# Designing a nanobody against PqqD

This site on coenzyme PQQ synthesis protein D (PqqD), from Eubacteriales, posed a problem of mixed chemistry. Its helices and loops set hydrophobic side chains among acidic and small polar ones, so a binder had to cover nonpolar surface without stranding groups that need water or hydrogen bonds.

Target: MEVKKQLVLREIAGDYALIPVGDTVIKNNGLFSLSETGARIWELLPQADGAEQLVDALLEEYDVDRETLSRDVDEFLEQLRQMEIL

Starting nanobody: QVQLVESGGALVQPGGSLRLSCAASGFSLSLYDMRWYRQAPGKEREWVAYINAGGRSISYEDSVKGRFTISRDDARNTVYLQMNSLKPEDTAVYYCAKDHLFWNGEGSRSWGQGTQVTVSS

Computed backbone of the complex, before any changes:
Amino acid sequence: MEVKKQLVLREIAGDYALIPVGDTVIKNNGLFSLSETGARIWELLPQADGAEQLVDALLEEYDVDRETLSRDVDEFLEQLRQMEIL
Amino acid sequence: QVQLVESGGALVQPGGSLRLSCAASGFSLSLYDMRWYRQAPGKEREWVAYINAGGRSISYEDSVKGRFTISRDDARNTVYLQMNSLKPEDTAVYYCAKDHLFWNGEGSRSWGQGTQVTVSS
């Protein structure tokens, strides 16, 4: 999937943050704090063709039912689209 | 679809004990960090307890340490708060909250409707 903004993922004091690079502007004007699984899906985004591939990849790493994971992935991607990151 | 239902709140005397339950539906509890919050009349909602997915990391607000115990039973899709040595200042509506799988932060949480705990003689 194409990431349309320049954002750097940093681990800071046990948390994960997406930090805009240079003069990048994010629609919601907030710092993005990601969970550990949030950092993992972020790392997978550039290589994935869509939500189904992300779900497949995460199911290999996490013991969770597909339906639950698929909902959270879809919500996450929609939030990124609203921020114009995707 | 995501629903959290708290129960177990009651009127108790100081020094008493209660066990709160938070029944989850519409999602599998096993992946999610879970929290308890409380809100006393006229006050802001405040964090009480935290348990991570897997149950290995647990933390408490200072005023409840040693008196409250958070636990989870992922097979029953339920989170618990055991409250011992209750004090009048523990009087509040207690809420459980589900963290988002990928986002941290208070604005990303799902909340229950709460259960009333009242501690008075």

All structures and changes in binding described here were computed, not measured. Numbering is sequential along each chain and follows no antibody scheme.

The starting nanobody engaged PqqD through its CDR1 and CDR3 loops. Each mutant was made from, and compared with, the baseline: the best design up to that point.

## Phe102Ser

Binder Phe102, in CDR3, lay among target Thr37, Gly38, Ile41, Leu58, Asp72, Val73 and Phe76, its backbone hydrogen-bonded to Ser35. Carrying Phe102Ser, the binder was predicted to attach less firmly. No reliable pose emerged, but serine was probably too small and polar for this largely hydrophobic pocket.

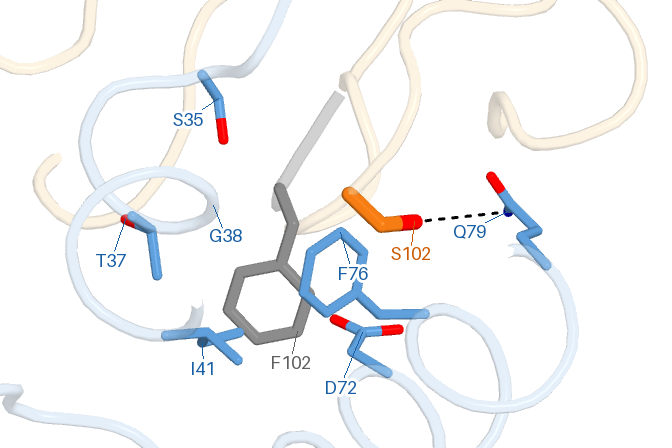
Phe102Ser, with the old side chain gray, the new one orange, and target residues including Ile41 and Phe76 blue. Throughout, dashed lines are the polar contacts of just the one model drawn; the text counts only contacts that most of the models share.

## Leu31Ile

Binder Leu31, in CDR1, touched target Val64. The computed call on Leu31Ile was better, and it became the baseline. Isoleucine kept that contact and also reached target Thr68. The two isomers are similarly hydrophobic, so a difference in shape was the likely cause.

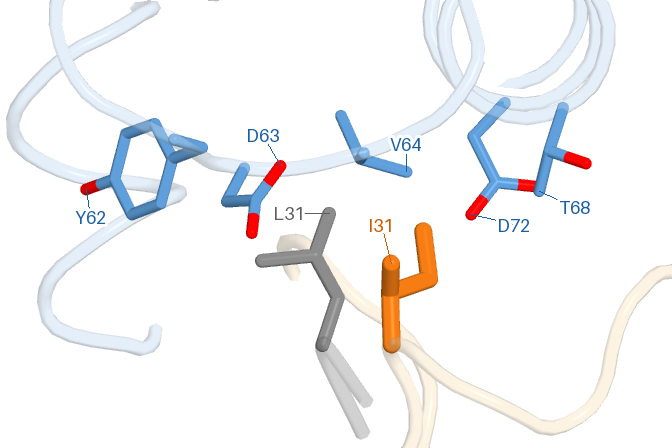
Leu31Ile beside target Val64 and Thr68.

## Tyr32His

Binder Tyr32, in CDR1, rested against target Thr68 and Asp72 and hydrogen-bonded to the latter. Tyr32His was modelled as strongly unfavorable. Its pose was uncertain; the smaller, more polar ring may have matched neither tyrosine's reach nor its packing.

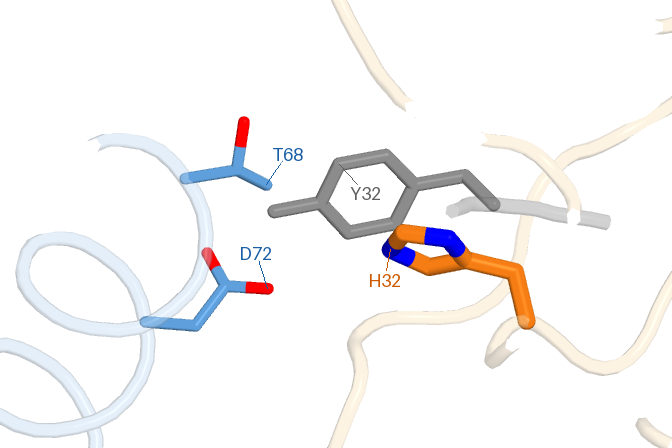
Tyr32His with target Thr68 and Asp72.

## Phe102Lys

This mutation put a flexible, charged chain where the binder's ring had met target Ile41, Val73 and Phe76. Our model estimated that Phe102Lys greatly diminished binding. It gave no dependable structure, but burying a charge presumably cost more than nearby target Asp72 could repay.

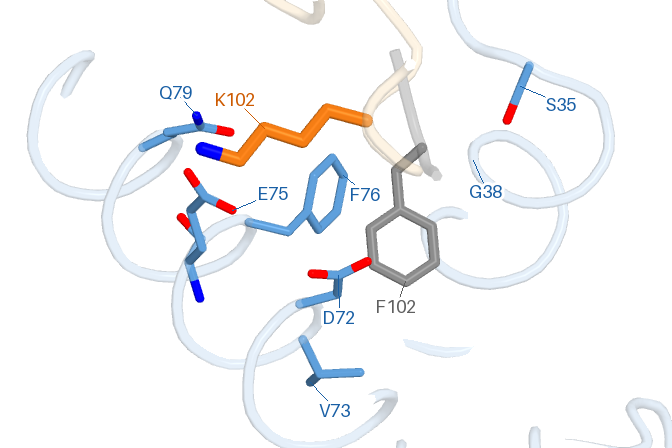
Phe102Lys laid onto the earlier design's pose, near target Asp72, Val73 and Phe76.

## Ile31Val

Valine shortened binder Ile31, which had touched target Val64 and Thr68, by one carbon. The Ile31Val mutant was expected to be about as able to bind, so isoleucine stayed. Val31 retained only the Val64 contact, while binder Val2 newly met target Arg71. Touching Thr68 therefore seemed dispensable, unless the new contact compensated.

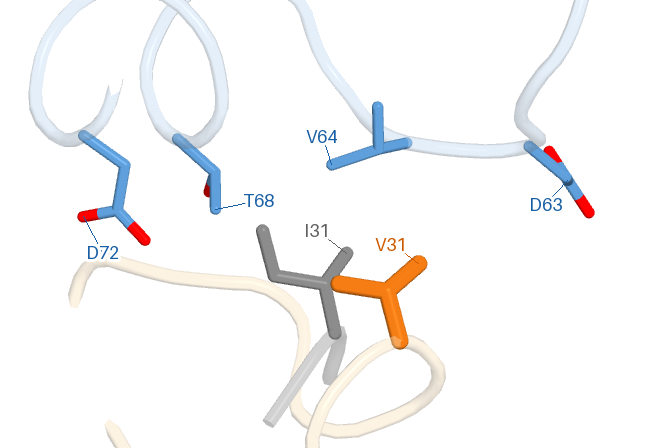
Ile31Val near target Val64 and Thr68.

## Tyr32Gln

Glutamine replaced the binder's phenol beside target Thr68 and Asp72 with an amide. With Tyr32Gln, the binder was predicted to hold on far less firmly. Its contacts could not be assigned, but the result suggested that hydrogen-bonding ability alone was no substitute for tyrosine.

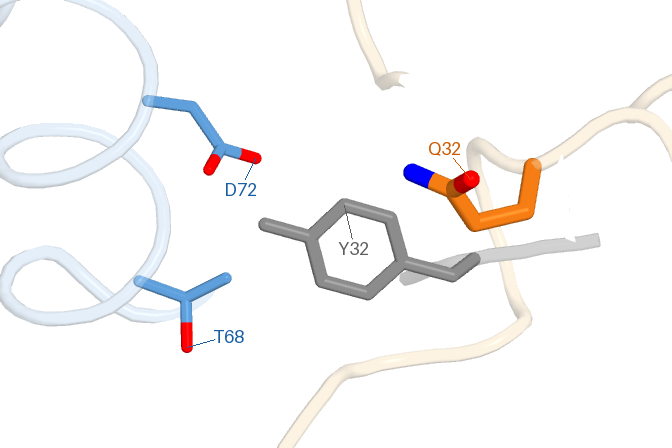
Tyr32Gln beside target Thr68 and Asp72.

## Trp103Asn

In the baseline, binder Trp103 of CDR3 lay against target Leu31, Phe32, Leu34, Phe76, Gln79 and Leu80, with a hydrogen bond to Gln79. For Trp103Asn, the predicted verdict was worse. The mutant could not be placed reliably; a short amide was probably poor cover for this mostly nonpolar patch.

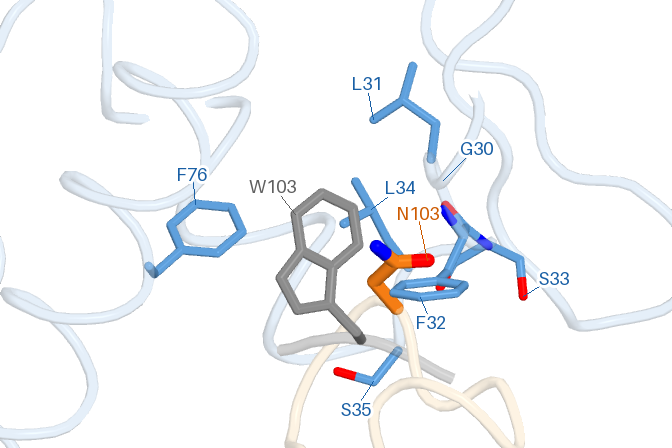
Trp103Asn laid onto the earlier design's pose, with target Phe32, Leu34 and Phe76.

## Tyr32Lys

Lysine offered a positive charge where the binder's tyrosine had hydrogen-bonded to target Asp72. Against this target, Tyr32Lys was computed to be highly unfavorable. No trustworthy pose supported a salt bridge, and a flexible chain may have lacked the flat packing surface of the ring.

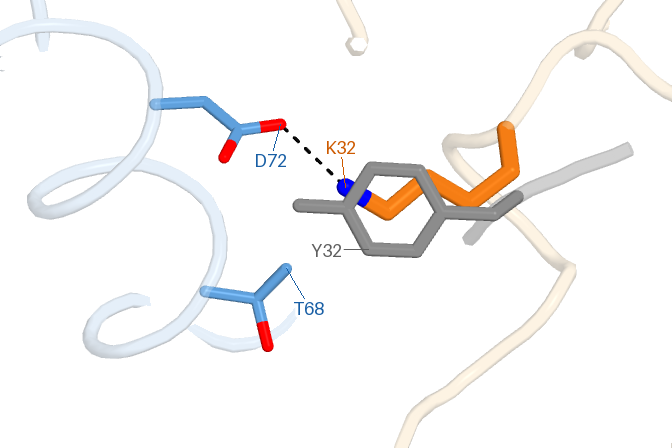
Tyr32Lys near target Thr68 and Asp72.

## Ser30Arg

Binder Ser30, in CDR1, had no consistent contact with PqqD. By our model's estimate, Ser30Arg left binding essentially unchanged, and it was not kept. Arginine did form a salt bridge with target Asp63, but the costs of shedding water and ordering a long side chain may have cancelled the gain.

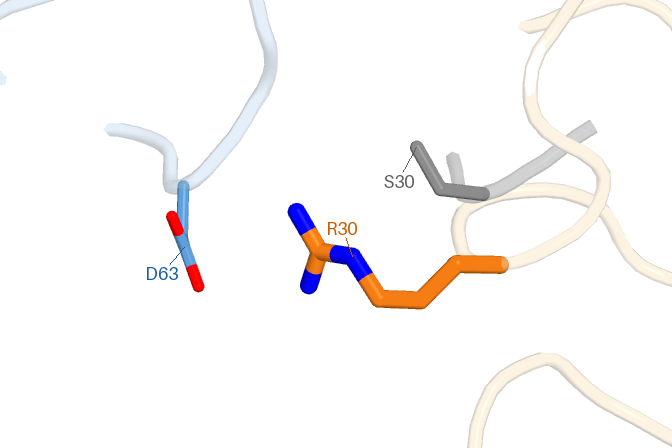
Ser30Arg with target Asp63.

## Ile31Leu/Phe102Leu

This mutant restored leucine at binder position 31, where isoleucine had met target Val64 and Thr68, and put another in place of the ring beside target Phe76. Ile31Leu/Phe102Leu was predicted to leave the binder less able to bind, and its pose was unresolved. Leu31 had already fared worse than Ile31, so the loss could not be pinned on Leu102, although it may have underfilled the pocket.

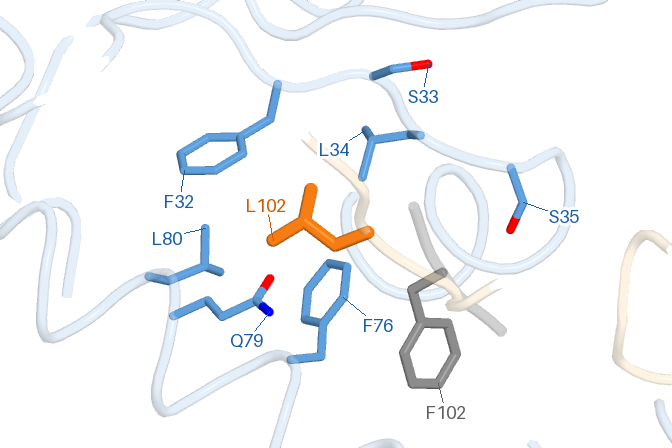
The Phe102Leu mutation with target Leu34, Ser35 and Phe76.

## Ser28Asn/Phe102Thr

Binder Ser28, in CDR1, touched target Thr68, while binder Phe102 filled the pocket around target Ile41 and Val73. Carrying Ser28Asn/Phe102Thr, the binder was expected to attach much less firmly. No convincing pose was found. Losing the ring was a plausible cause, given the earlier single mutations, but the asparagine's share was unknown.

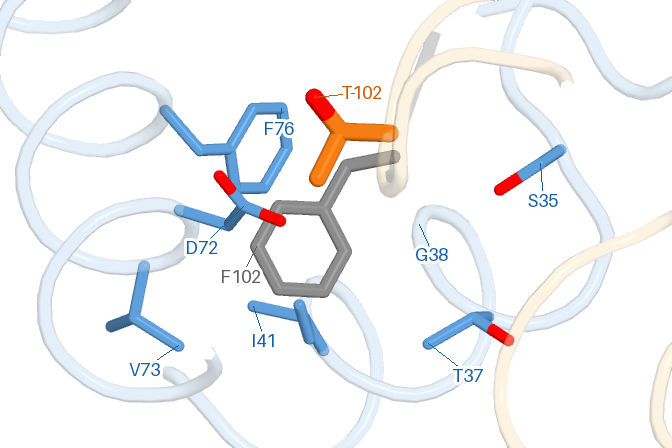
The Phe102Thr mutation among target Thr37, Ile41, Val73 and Phe76.

## Tyr32Arg

Arginine brought a charged guanidinium group to the binder position facing target Thr68 and Asp72. The modelled call on Tyr32Arg was worse. The geometry remained uncertain, though the drop was milder than with histidine, glutamine or lysine. Arginine's reach and flat end may have partly imitated tyrosine.

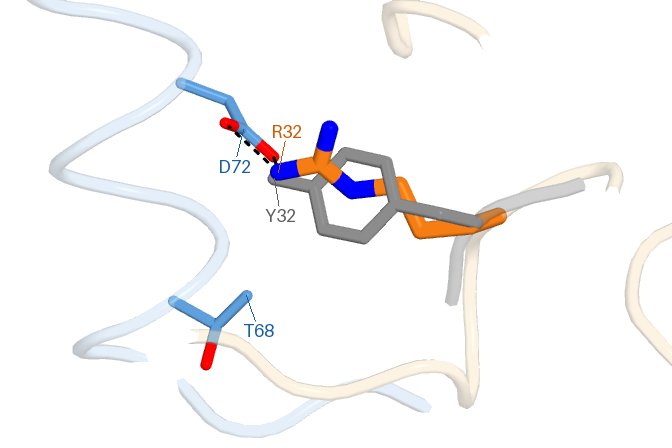
Tyr32Arg alongside target Thr68 and Asp72.

## Ser108Gly

Binder Ser108, in CDR3, made no lasting contact with the target. Ser108Gly was predicted to be unfavorable and yielded no clear pose. The contacts did not explain this; glycine may have loosened the loop.

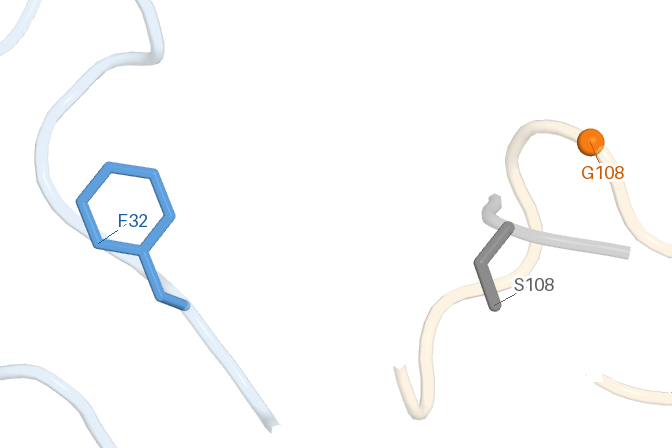
Ser108Gly with target Phe32.

## Ile31Asp

Aspartate introduced a negative charge where binder Ile31 had met target Val64 and Thr68. Our model estimated that Ile31Asp made no real difference to binding, and isoleucine remained in the baseline.

Asp31 kept both contacts and hydrogen-bonded to Thr68, but sat near the like-charged target Asp65. Binder His100 gained contact with target Asp72 and a hydrogen bond to Glu75, while binder Leu101 traded target Thr37 for Leu69. The new bonds may have offset the repulsion.

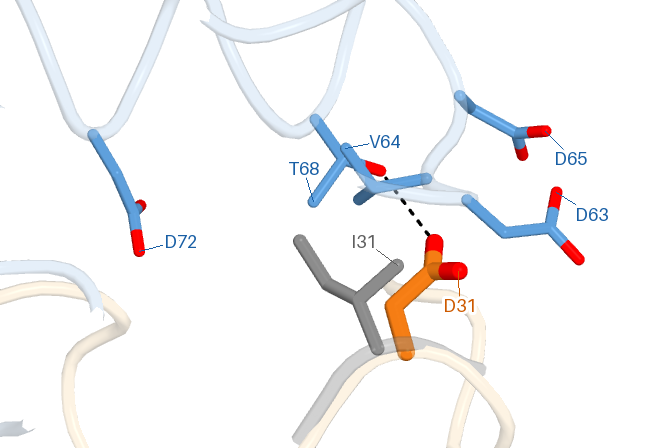
Ile31Asp near target Val64, Asp65 and Thr68.

## Ile31Pro/Gly54Ser

Proline replaced the binder's isoleucine beside target Val64 and Thr68, and serine replaced a CDR2 glycine that had no regular target partner. Ile31Pro/Gly54Ser was predicted to leave the binder better able to bind, and both mutations entered the baseline.

Pro31 rested on target Tyr62, its backbone hydrogen-bonded to Thr37. Binder Ser54 hydrogen-bonded to target Glu36 through both backbone and side chain. Binder Ser28 gained packing and a hydrogen bond with target Asp63, and binder Asp33 met target Ser35. In exchange, binder Gly26 lost its backbone bond to target Arg71, and binder Tyr32 lost its Thr68 contact and Asp72 bond.

Proline may have stiffened CDR1 in a new position while serine secured CDR2, but neither mutation was tested alone.

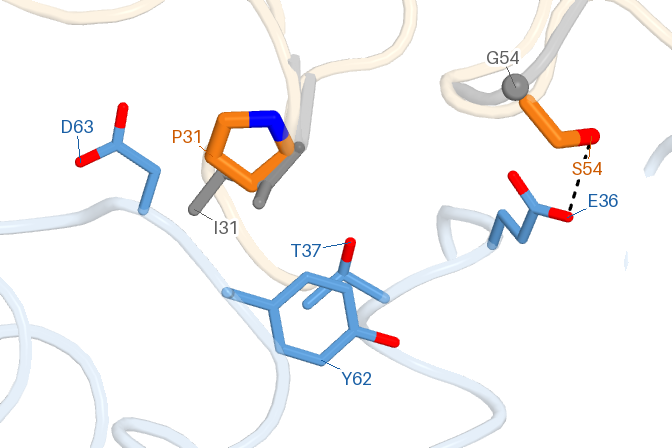
Ile31Pro/Gly54Ser, with the old binder laid onto the new pose, near target Glu36, Thr37, Tyr62 and Asp63.

## Trp103Met

Binder Trp103 now touched target Leu34, Phe76 and Gln79 and still hydrogen-bonded to Gln79. Carrying Trp103Met, the binder was predicted to attach more firmly, and the mutation was kept.

Methionine lay against target Phe32, Phe76 and Gln79 without that hydrogen bond. Binder Leu101 gained a backbone bond to target Asp72, while binder Asn104 stopped packing against target Leu34. Unlike asparagine, methionine preserved nonpolar cover, and its flexibility may have let the loop settle better than rigid tryptophan did.

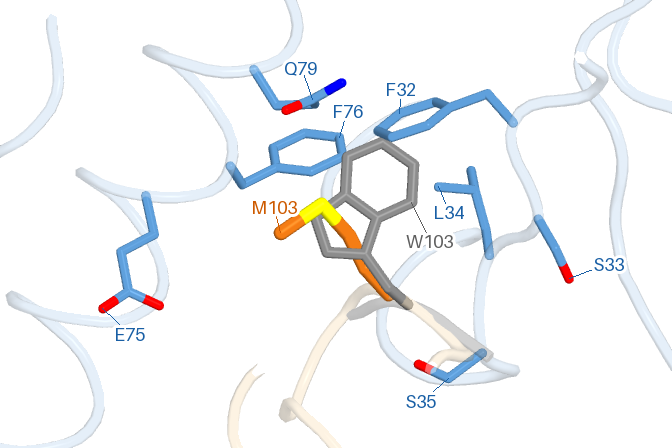
Trp103Met with target Phe32, Phe76 and Gln79.

## The final design: Leu31Pro/Gly54Ser/Trp103Met

The best design overall had a confidently modelled interface and was predicted to bind far better than the starting nanobody.

Final sequence: QVQLVESGGALVQPGGSLRLSCAASGFSLSPYDMRWYRQAPGKEREWVAYINASGRSISYEDSVKGRFTISRDDARNTVYLQMNSLKPEDTAVYYCAKDHLFMNGEGSRSWGQGTQVTVSS

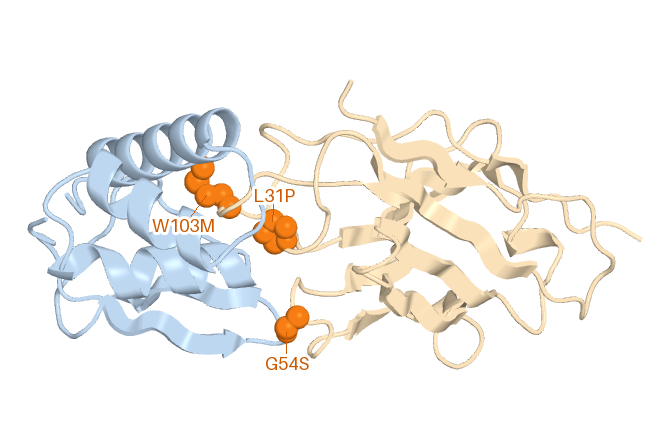
The whole final complex, with the target pale blue, the binder pale orange and side chains that differ from the start as orange spheres.

## What this target wants from a binder

The predictions favored a hydrophobic CDR3 anchor: phenylalanine at binder position 102, in the pocket lined by target Ile41, Leu58, Val73 and Phe76, and flexible, nonpolar methionine at 103. Around them, the backbone of binder Leu101, Phe102 and Asn104 hydrogen-bonded to the target loop spanning Ser33 to Ser35.

At the rim, they favored binder Pro31 and Ser54 as a pair, in a pose where polar side chains met the target's acids: Ser28 with Asp63, Ser54 with Glu36, His100 with Glu75 and Asn104 with Asp15. Tyrosine was preferred at binder position 32, although every substitution there preceded the CDR1 rearrangement, and it was not among the final contacts.

The predictions argued against small polar or charged residues at binder position 102, a short amide at 103 and glycine at 108. Despite the site's acidity, adding positive charge at binder position 30, 32 or 102 never improved predicted binding.